# Editing a nanobody against a DUF6878 protein

The target is a DUF6878 domain-containing protein from Rhodobacterales.

Target sequence: MTNPQIDYAALAAEWRAERETSLKASREALVAQLRTLGISEVTAEYEGYGDSGNVEDVTVQPVEVKLPEALATEVGDFAWSLAYHHHPGFENNEGGYGTLTWDIAADSITLDHADRFVDCSHSYDEGL

Starting nanobody, numbered sequentially rather than by an antibody scheme: QVQLVESVGGLVQPGDSLRLSCAASGPDFDRYSFAWFRQVPGKEREFVSHISRRGTTNYADSVEGRFTISRDSAKRTVYLQMNTLAPEDTAAYYCAAYNRFASHVADPDIYESWGQGTLVTVSS

Co-folded model of the target and the binder:
């Protein structure tokens, strides 16, 4: 049921634009910090199901560089938020998972995402 | 908690290949990430390779291109294929595992389970 005086499409577009602005700001701050540490690549892995989820691992190249815990948490939070932005509700029901790969020098991100689904096996019995 | 047992290592010549396996027993193999470390007596354990629960791999610079880590859920086993072995690869090799968030996979302290180790000797 919609109120004819409320433009829900315009409101949704405004919220999406606000999320994009927040993600851009986080991205810029994070890439600056990661470059200062000499990191060339970040990989973050995530999973969601049952209306819940988390980031599983955050790894970097060179692998020997220690990422401060607070920064690792921020990277994980960013990865989750970016995945959710592109796949809203992916954690619901059977859920989904994915890998964010971030080329820090180029500031280029790829998101390899999978959604789970239920399939059915049919059978038929006669003569019972 | 997972229990880890490495395969028997060996004595090989420079340039040879050797494959180590690490059998993981216990529940939830697919929830664990694994790594190989190695240790020369008198030195600290050195990170060799890591494979995440999602299959993402990481390697120390000294072995990248020569070593390959892999995992097999059906056999509940992690492998380290070591090619082009050199005398500097001589060490005790350990597999290790963790089942939690991690952000520094080369740090031995994040690993909750360890194998007993297996010796690989590359003659000089």
């Amino acid at each position: 049921m919609t109120n004819p005086q409320i433009d829900y499409a315009a409101l949704a577009a405004e919220w999406r634009a606000e999320r994009e602005t927040s993600l851009k700001a986080s991205r810029e701050a994070l890439v600056a910090q990661l470059r200062t540490l000499g990191i060339s690549e970040v990989t973050a892995e995530y999973e969601g199901y049952g209306d819940s989820g988390n980031v599983e691992d955050v790894t970097v190249q060179p692998v020997e560089v220690k990422l401060p815990e607070a920064l690792a948490t921020e990277v994980g939070d960013f990865a989750w938020s970016l995945a959710y932005h592109h796949h809203p509700g992916f954690e619901n029901n059977e859920g989904g998972y994915g890998t964010l790969t971030w080329d820090i020098a180029a500031d280029s991100i790829t998101l390899d995402h999978a959604d789970r689904f239920v399939d059915c096996s049919h059978s038929y019995d006669e003569g019972l | 908690q997972v229990q880890l047992v490495e395969s028997v290592g060996g004595l090989v010549q420079p340039g040879d290949s050797l494959r180590l396996s690490c059998a993981a027993s216990g529940p939830d193999f697919d929830r664990y990430s694994f790594a190989w470390f190695r240790q020369v007596p008198g030195k600290e354990r050195e990170f060799v390779s890591h494979i995440s629960r999602r299959g993402t791999t990481n390697y120390a610079d000294s072995v990248e291109g020569r070593f390959t880590i892999s995992r097999d859920s059906a056999k509940r086993t992690v492998y380290l294929q070591m090619n082009t072995l050199a005398p500097e690869d001589t060490a005790a090799y350990y597999c290790a595992a963790y089942n939690r968030f991690a952000s520094h996979v080369a740090d031995p302290d994040i690993y909750e389970s360890w194998g007993q180790g297996t010796l690989v000797t590359v003659s000089s």

All structures and outcomes here are computed, and none has been confirmed by experiment.

## Round 1: Y98W

Problem: What happens when Y98W enlarges an aromatic side chain in the binder's CDR3?

Solution: Predicted affinity falls sharply. The tyrosine rests against target D57 and hydrogen-bonds to it, whereas tryptophan finds no lasting contact. Binder S33 also loses its bond to D57, although binder F101 gains contact with target A72. The tyrosine's hydroxyl and fit probably both matter, and Y98 stays.

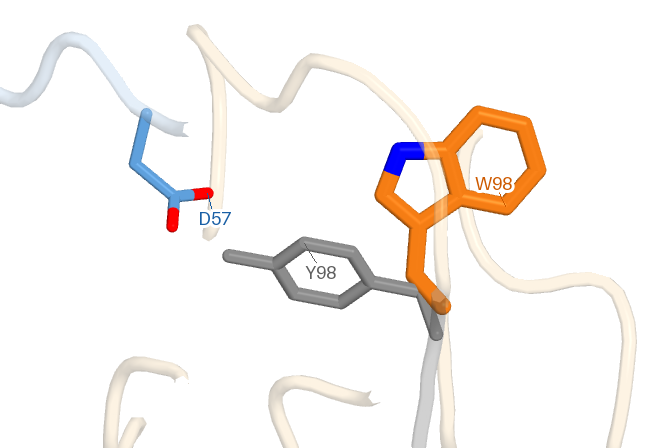
Y98W beside target D57, with the old side chain gray, the new one orange and the target blue. Each close-up shows one of several predicted models, with close polar atoms joined by dashes; a bond that most other predictions lack is treated as absent in the text.

## Round 2: H104Y

Problem: How does H104Y, a larger ring further along CDR3, affect the design?

Solution: It comes out ahead in the prediction and becomes the parent, the design on which further edits are made. Histidine touches target K66 and hydrogen-bonds to the backbone of target E64. Tyrosine gives up that bond but lies along target E64, V65 and K66, so broader packing seems to repay the loss.

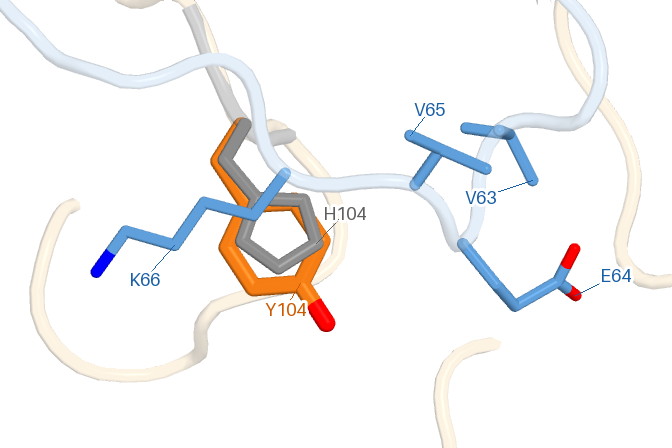
H104Y beside target E64, V65 and K66.

## Round 3: R54N

Problem: What follows when R54N replaces a positive charge in CDR2 with a short amide?

Solution: The edit is computed to be unfavorable and is dropped. Arginine forms salt bridges with target E47 and E56 and leans on target E45 and Y97. Asparagine instead hydrogen-bonds with target E45, T99 and the G98 backbone. These neutral bonds apparently cannot replace charge pairing on an acidic patch.

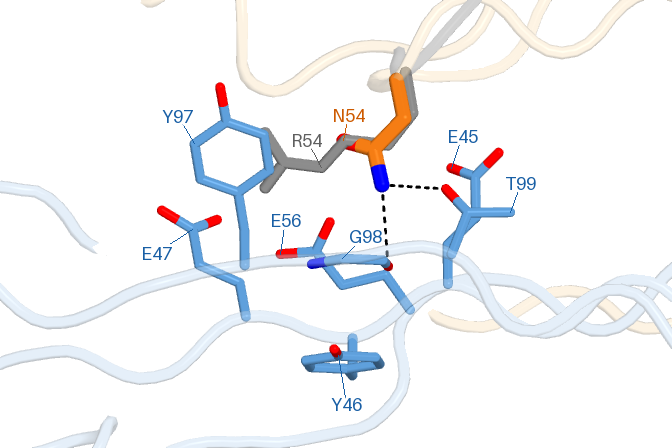
R54N among target E45, E47, E56, G98 and T99.

## Round 4: A106V

Problem: What does A106V do by adding a branched side chain to CDR3?

Solution: Predicted affinity rises, and A106V joins H104Y in the parent. Alanine only grazes target V63, while valine sits against it. The likely gain is the burial of more nonpolar surface.

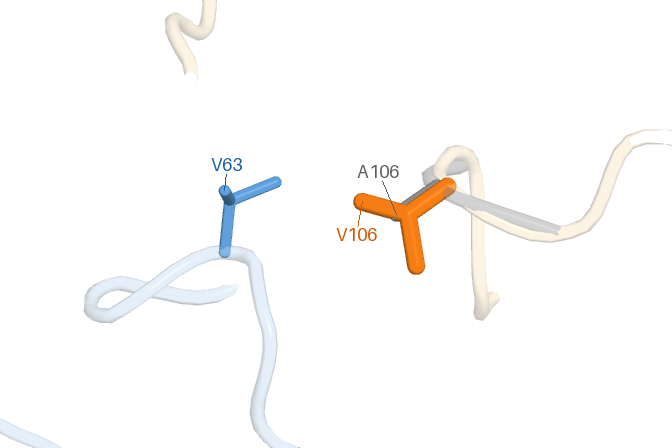
A106V beside target V63.

## Round 5: R54F

Problem: How does an aromatic ring fare in CDR2, with R54F?

Solution: It comes out behind in the prediction, so R54 remains. Phenylalanine covers target E45, E47, E56 and Y97 and removes the like-charge approach to target R116, but it cannot form arginine's salt bridges. Binder R53 picks up a bridge to target E56, yet the result suggests that position 54 needs its own charge.

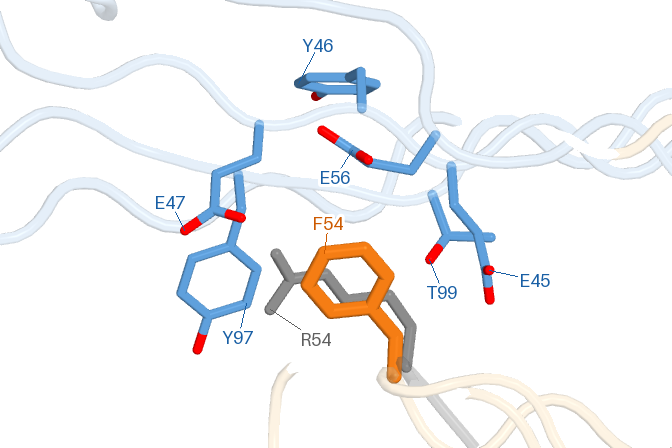
R54F among target E45, E47, E56 and Y97.

## Round 6: R54M, N58W, Y59R and Y98D

Problem: What is the joint effect of R54M, N58W and Y59R in CDR2 and Y98D in CDR3?

Solution: The set is predicted to be very damaging and is discarded. Methionine keeps contact with target E45 and Y97 but lacks the salt bridges. Binder D98 and S33 let go of target D57, whose charge would tend to repel another aspartate. Binder W58 trades a hydrogen bond to target Q61 for wider packing, and binder R59 stays peripheral. No edit can be blamed alone.

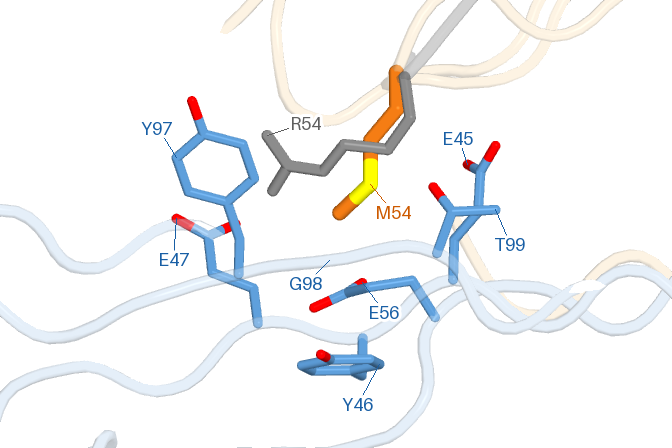
R54M among target E45, E47, E56 and Y97.

## Round 7: R53Y, R54G, R100Y and V106I

Problem: How does the design respond to R53Y and R54G in CDR2, with R100Y and V106I in CDR3?

Solution: Predicted affinity falls steeply, and the parent stands. The CDR2 edits remove salt bridges to target E47, E56 and D57, leaving tyrosine packing and backbone hydrogen bonds. Binder Y100 hardly meets the target, like the arginine before it, while binder I106 extends from target V63 to E64. Lost charge pairing is the likeliest cause, though it is not isolated.

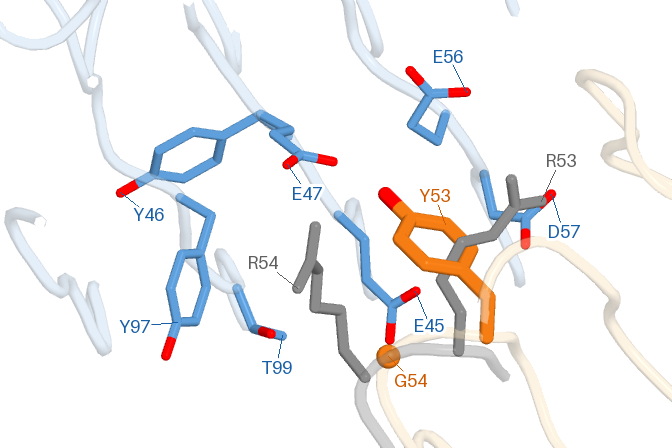
R54G and R53Y near target E45, E47, E56 and D57.

## Round 8: V105I

Problem: What difference does one more carbon in CDR3 make, with V105I?

Solution: The edit is predicted to be tolerated, with no real gain, so the parent keeps V105. Both side chains rest on target T59. Binder S103 gains contact with target V58, but the extra carbon itself finds no new partner.

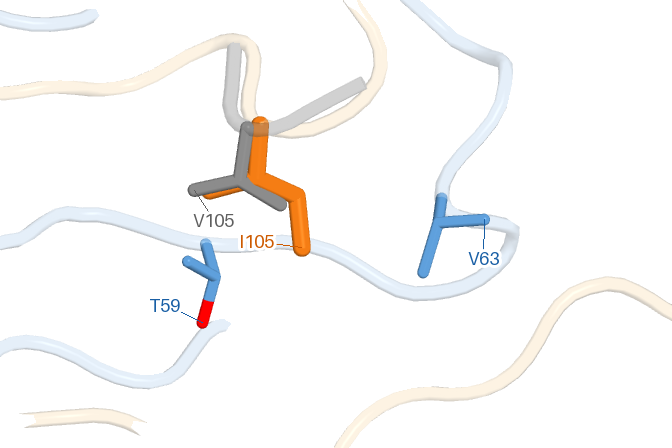
V105I near target T59 and V63.

## Round 9: Y104V

Problem: What happens when Y104V exchanges a CDR3 ring for a compact hydrophobic group?

Solution: It is predicted to destabilize the complex and is not kept. In this parent, tyrosine spans target V65 and K66, whereas valine reaches only K66. Binder A102 also loses its backbone bond with target E56. As in round 2, coverage of this stretch appears to count.

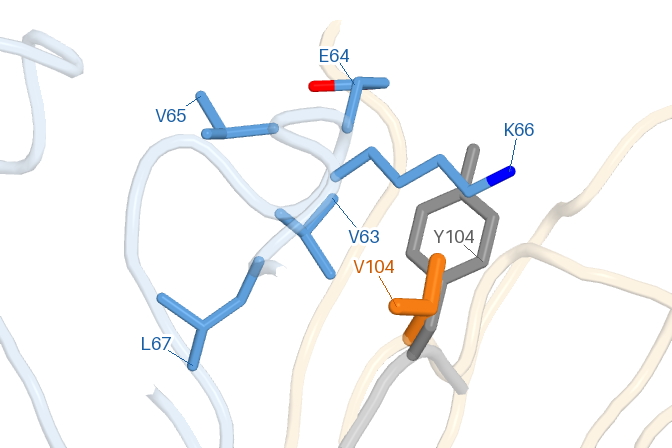
Y104V beside target E64, V65 and K66.

## Round 10: R54N

Problem: How does R54N fare now that the parent carries A106V?

Solution: It again comes out behind in the prediction and is dropped. Salt bridges to target E47 and E56 give way to the same hydrogen bonds with target E45, G98 and T99. The added CDR3 packing does not seem to change what this patch prefers.

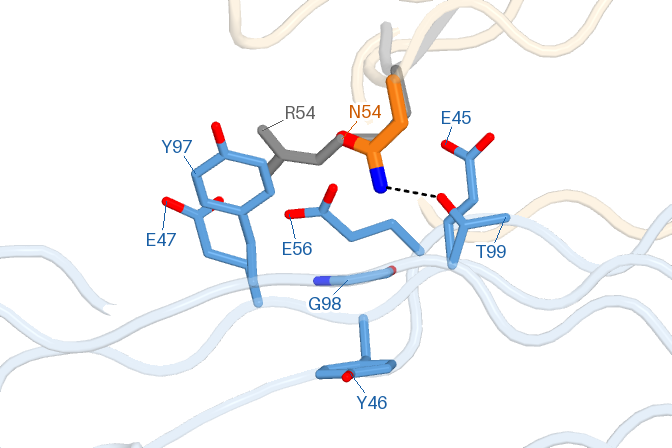
R54N near target E45, E47, E56, G98 and T99.

## Round 11: S52R, Y59L, R100Y and V105N

Problem: What results from S52R and Y59L in CDR2, together with R100Y and V105N in CDR3?

Solution: The combination is computed to be highly unfavorable and is set aside. In the parent, binder S52 hydrogen-bonds to target E45 and binder V105 touches target T59, while the other two positions are marginal. The edited binder cannot be placed reliably, so no new contacts can explain the result.

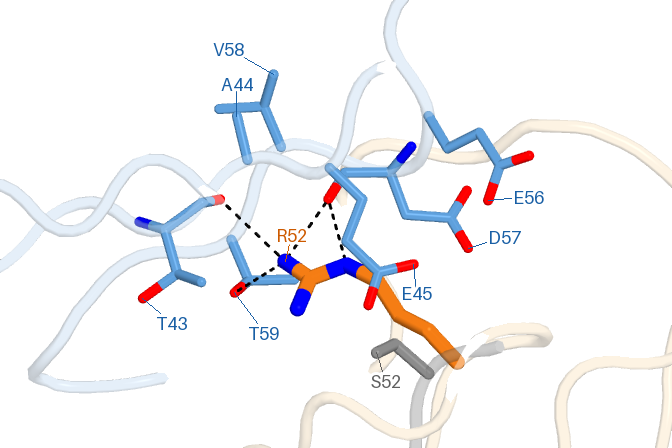
S52R near target E45, D57 and T59.

## Round 12: T57N

Problem: What does T57N, a polar exchange in CDR2, change?

Solution: Predicted affinity holds about level, and the parent keeps T57. Threonine only brushes target Q61, and asparagine has no consistent partner, so little is at stake in this exchange.

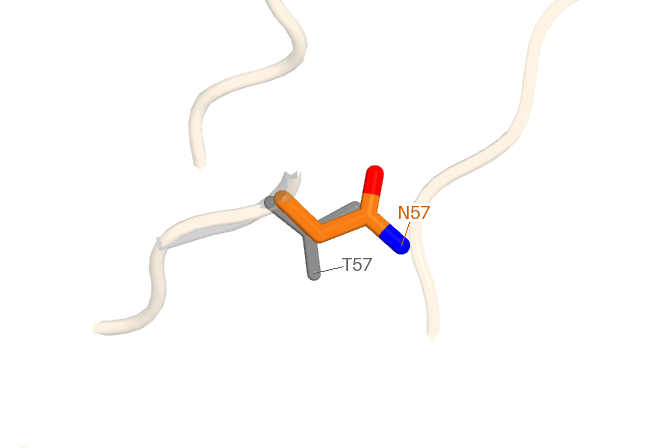
T57N, with no target residue near enough to be drawn.

## Round 13: R53H, R54K, Y98N and A102V

Problem: How do R53H and R54K in CDR2 combine with Y98N and A102V in CDR3?

Solution: They come out far behind in the prediction, and none is kept. Histidine hydrogen-bonds to target E56 and D57 but loses the D57 salt bridge, and lysine bridges to target E47 but not E56. Binder N98 and S33 make no bond to target D57, while binder V102 shifts a backbone bond from target E56 to D57. The polar network looks thinner overall, though each edit's share is unknown.

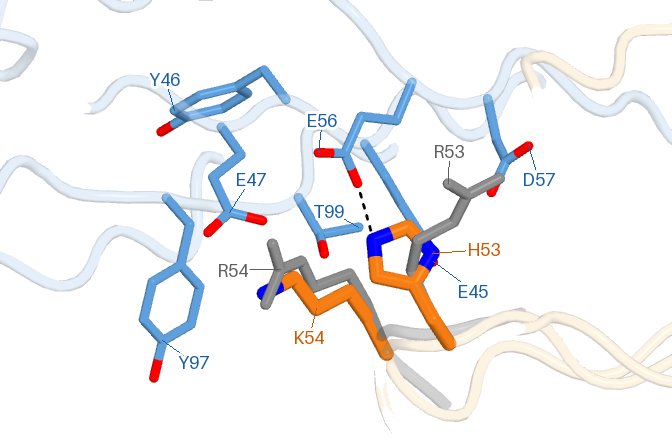
R54K and R53H near target E47, E56 and D57.

## Round 14: S33A, S52D, R54N and Y59F

Problem: What comes of S33A in CDR1 alongside S52D, R54N and Y59F in CDR2?

Solution: They are predicted to destabilize the complex greatly, leaving the parent in place. Alanine lacks the hydroxyl that bonds to target D57, and aspartate replaces a hydrogen bond to target E45 with a nearby like charge. R54N again removes salt bridges, while binder F59 remains marginal. Binder R53 gains a bridge to E45, but a more negative loop probably suits this acidic surface poorly.

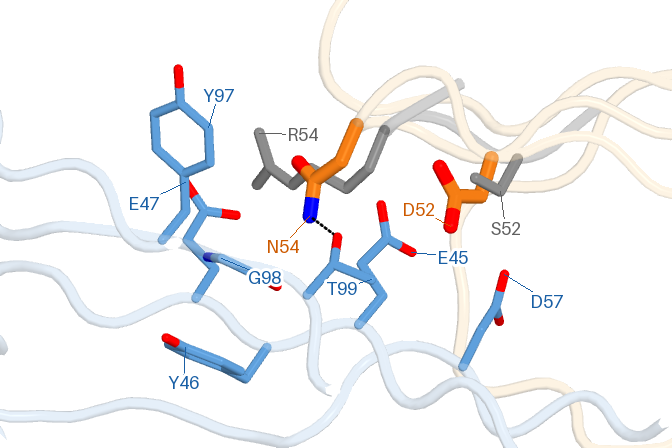
R54N and S52D near target E45, E47 and D57.

## Round 15: S52G, S103Y, V106L and P108L

Problem: What is the effect of S52G in CDR2 with S103Y, V106L and P108L in CDR3?

Solution: The set is predicted to be advantageous, and all four edits enter the parent. At binder position 103, serine scarcely reaches the target, but tyrosine lies against target L67, E69 and A72. Binder L106 keeps target V63 and adds E64. Glycine gives up the serine's bond to target E45, while the backbones of binder R53 and R54 gain bonds to it. Binder position 108 has no stable contact before or after. Wider packing and a closer CDR2 fit are both plausible causes, and they cannot be separated.

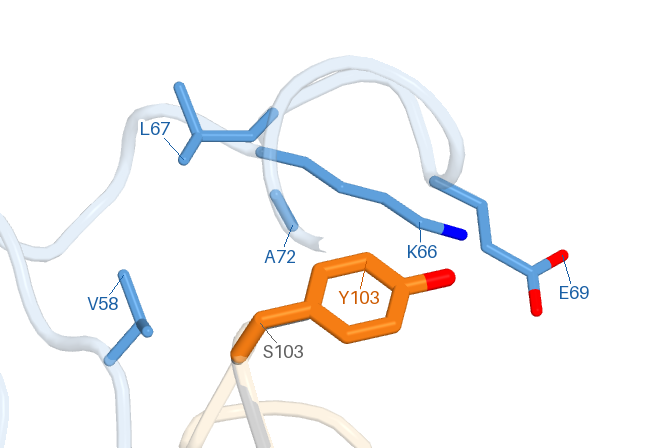
S103Y beside target L67, E69 and A72.

## Round 16: N58L

Problem: What happens when N58L makes a CDR2 side chain nonpolar?

Solution: The edit is computed to be roughly neutral, so the parent retains N58. Leucine preserves the contacts with target T59 and V63 but loses the hydrogen bond to target Q61. Either that bond is worth little or nonpolar contact offsets it.

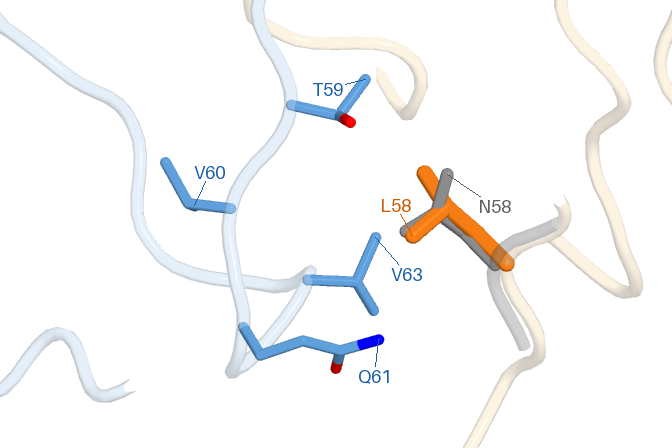
N58L near target T59, Q61 and V63.

## Round 17: N99R, Y103T, Y104S and L106A

Problem: How does the design fare with N99R, Y103T, Y104S and L106A, all in CDR3?

Solution: Predicted affinity falls a long way, and the parent is unchanged. Threonine retains only target A72, serine withdraws from target E64 to K66, and alanine just skims target V63. Binder position 99 has no regular partner either way. The combined loss of packing is the probable cause.

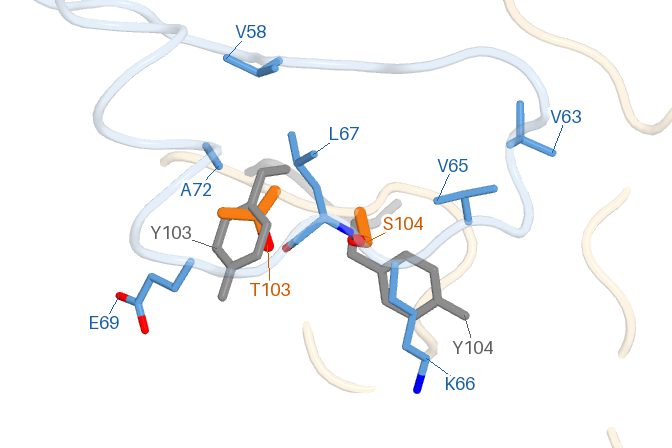
Y103T and Y104S near target V65, K66, L67, E69 and A72.

## The final design

The best design comes from round 15 and is far ahead of the start in the prediction, with a confidently modelled interface. Relative to the start, it carries S52G, S103Y, H104Y, A106L and P108L.

Final sequence: QVQLVESVGGLVQPGDSLRLSCAASGPDFDRYSFAWFRQVPGKEREFVSHIGRRGTTNYADSVEGRFTISRDSAKRTVYLQMNTLAPEDTAAYYCAAYNRFAYYVLDLDIYESWGQGTLVTVSS

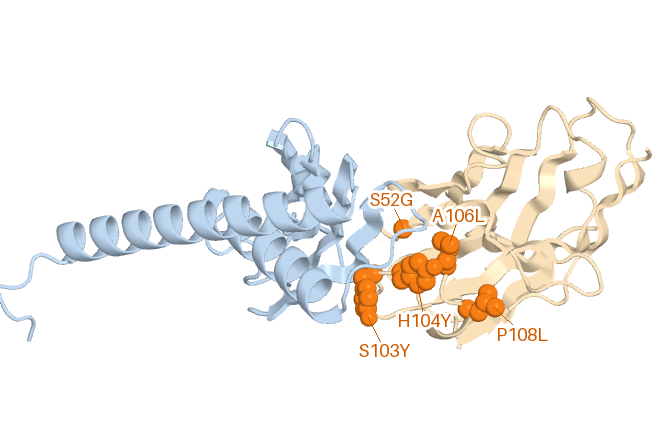
The whole final complex, with the target pale blue, the binder pale orange and side chains that differ from the start as orange spheres.

## What this target wants from a binder

The predictions favor positive charge and hydrogen-bond donors facing target E45, E47, E56 and D57. Binder R54 outperforms asparagine and phenylalanine despite lying near target R116. Binder R53, Y98 and S33 converge on target D57, although only Y98 is tested alone. Binder A102 pairs its backbone with those of target E56 and V58.

Along target V63 to A72, the predictions favor broad packing from CDR3: tyrosine at binder position 104 and a hydrophobic side chain larger than alanine at 106. Binder Y103, L106 and G52 are supported only as part of a group, while T57N, N58L and V105I make little difference.

The predictions argue against neutralizing the CDR2 arginines, placing acidic residues opposite the acidic patch, replacing binder Y98, and shrinking the CDR3 side chains that cover the target.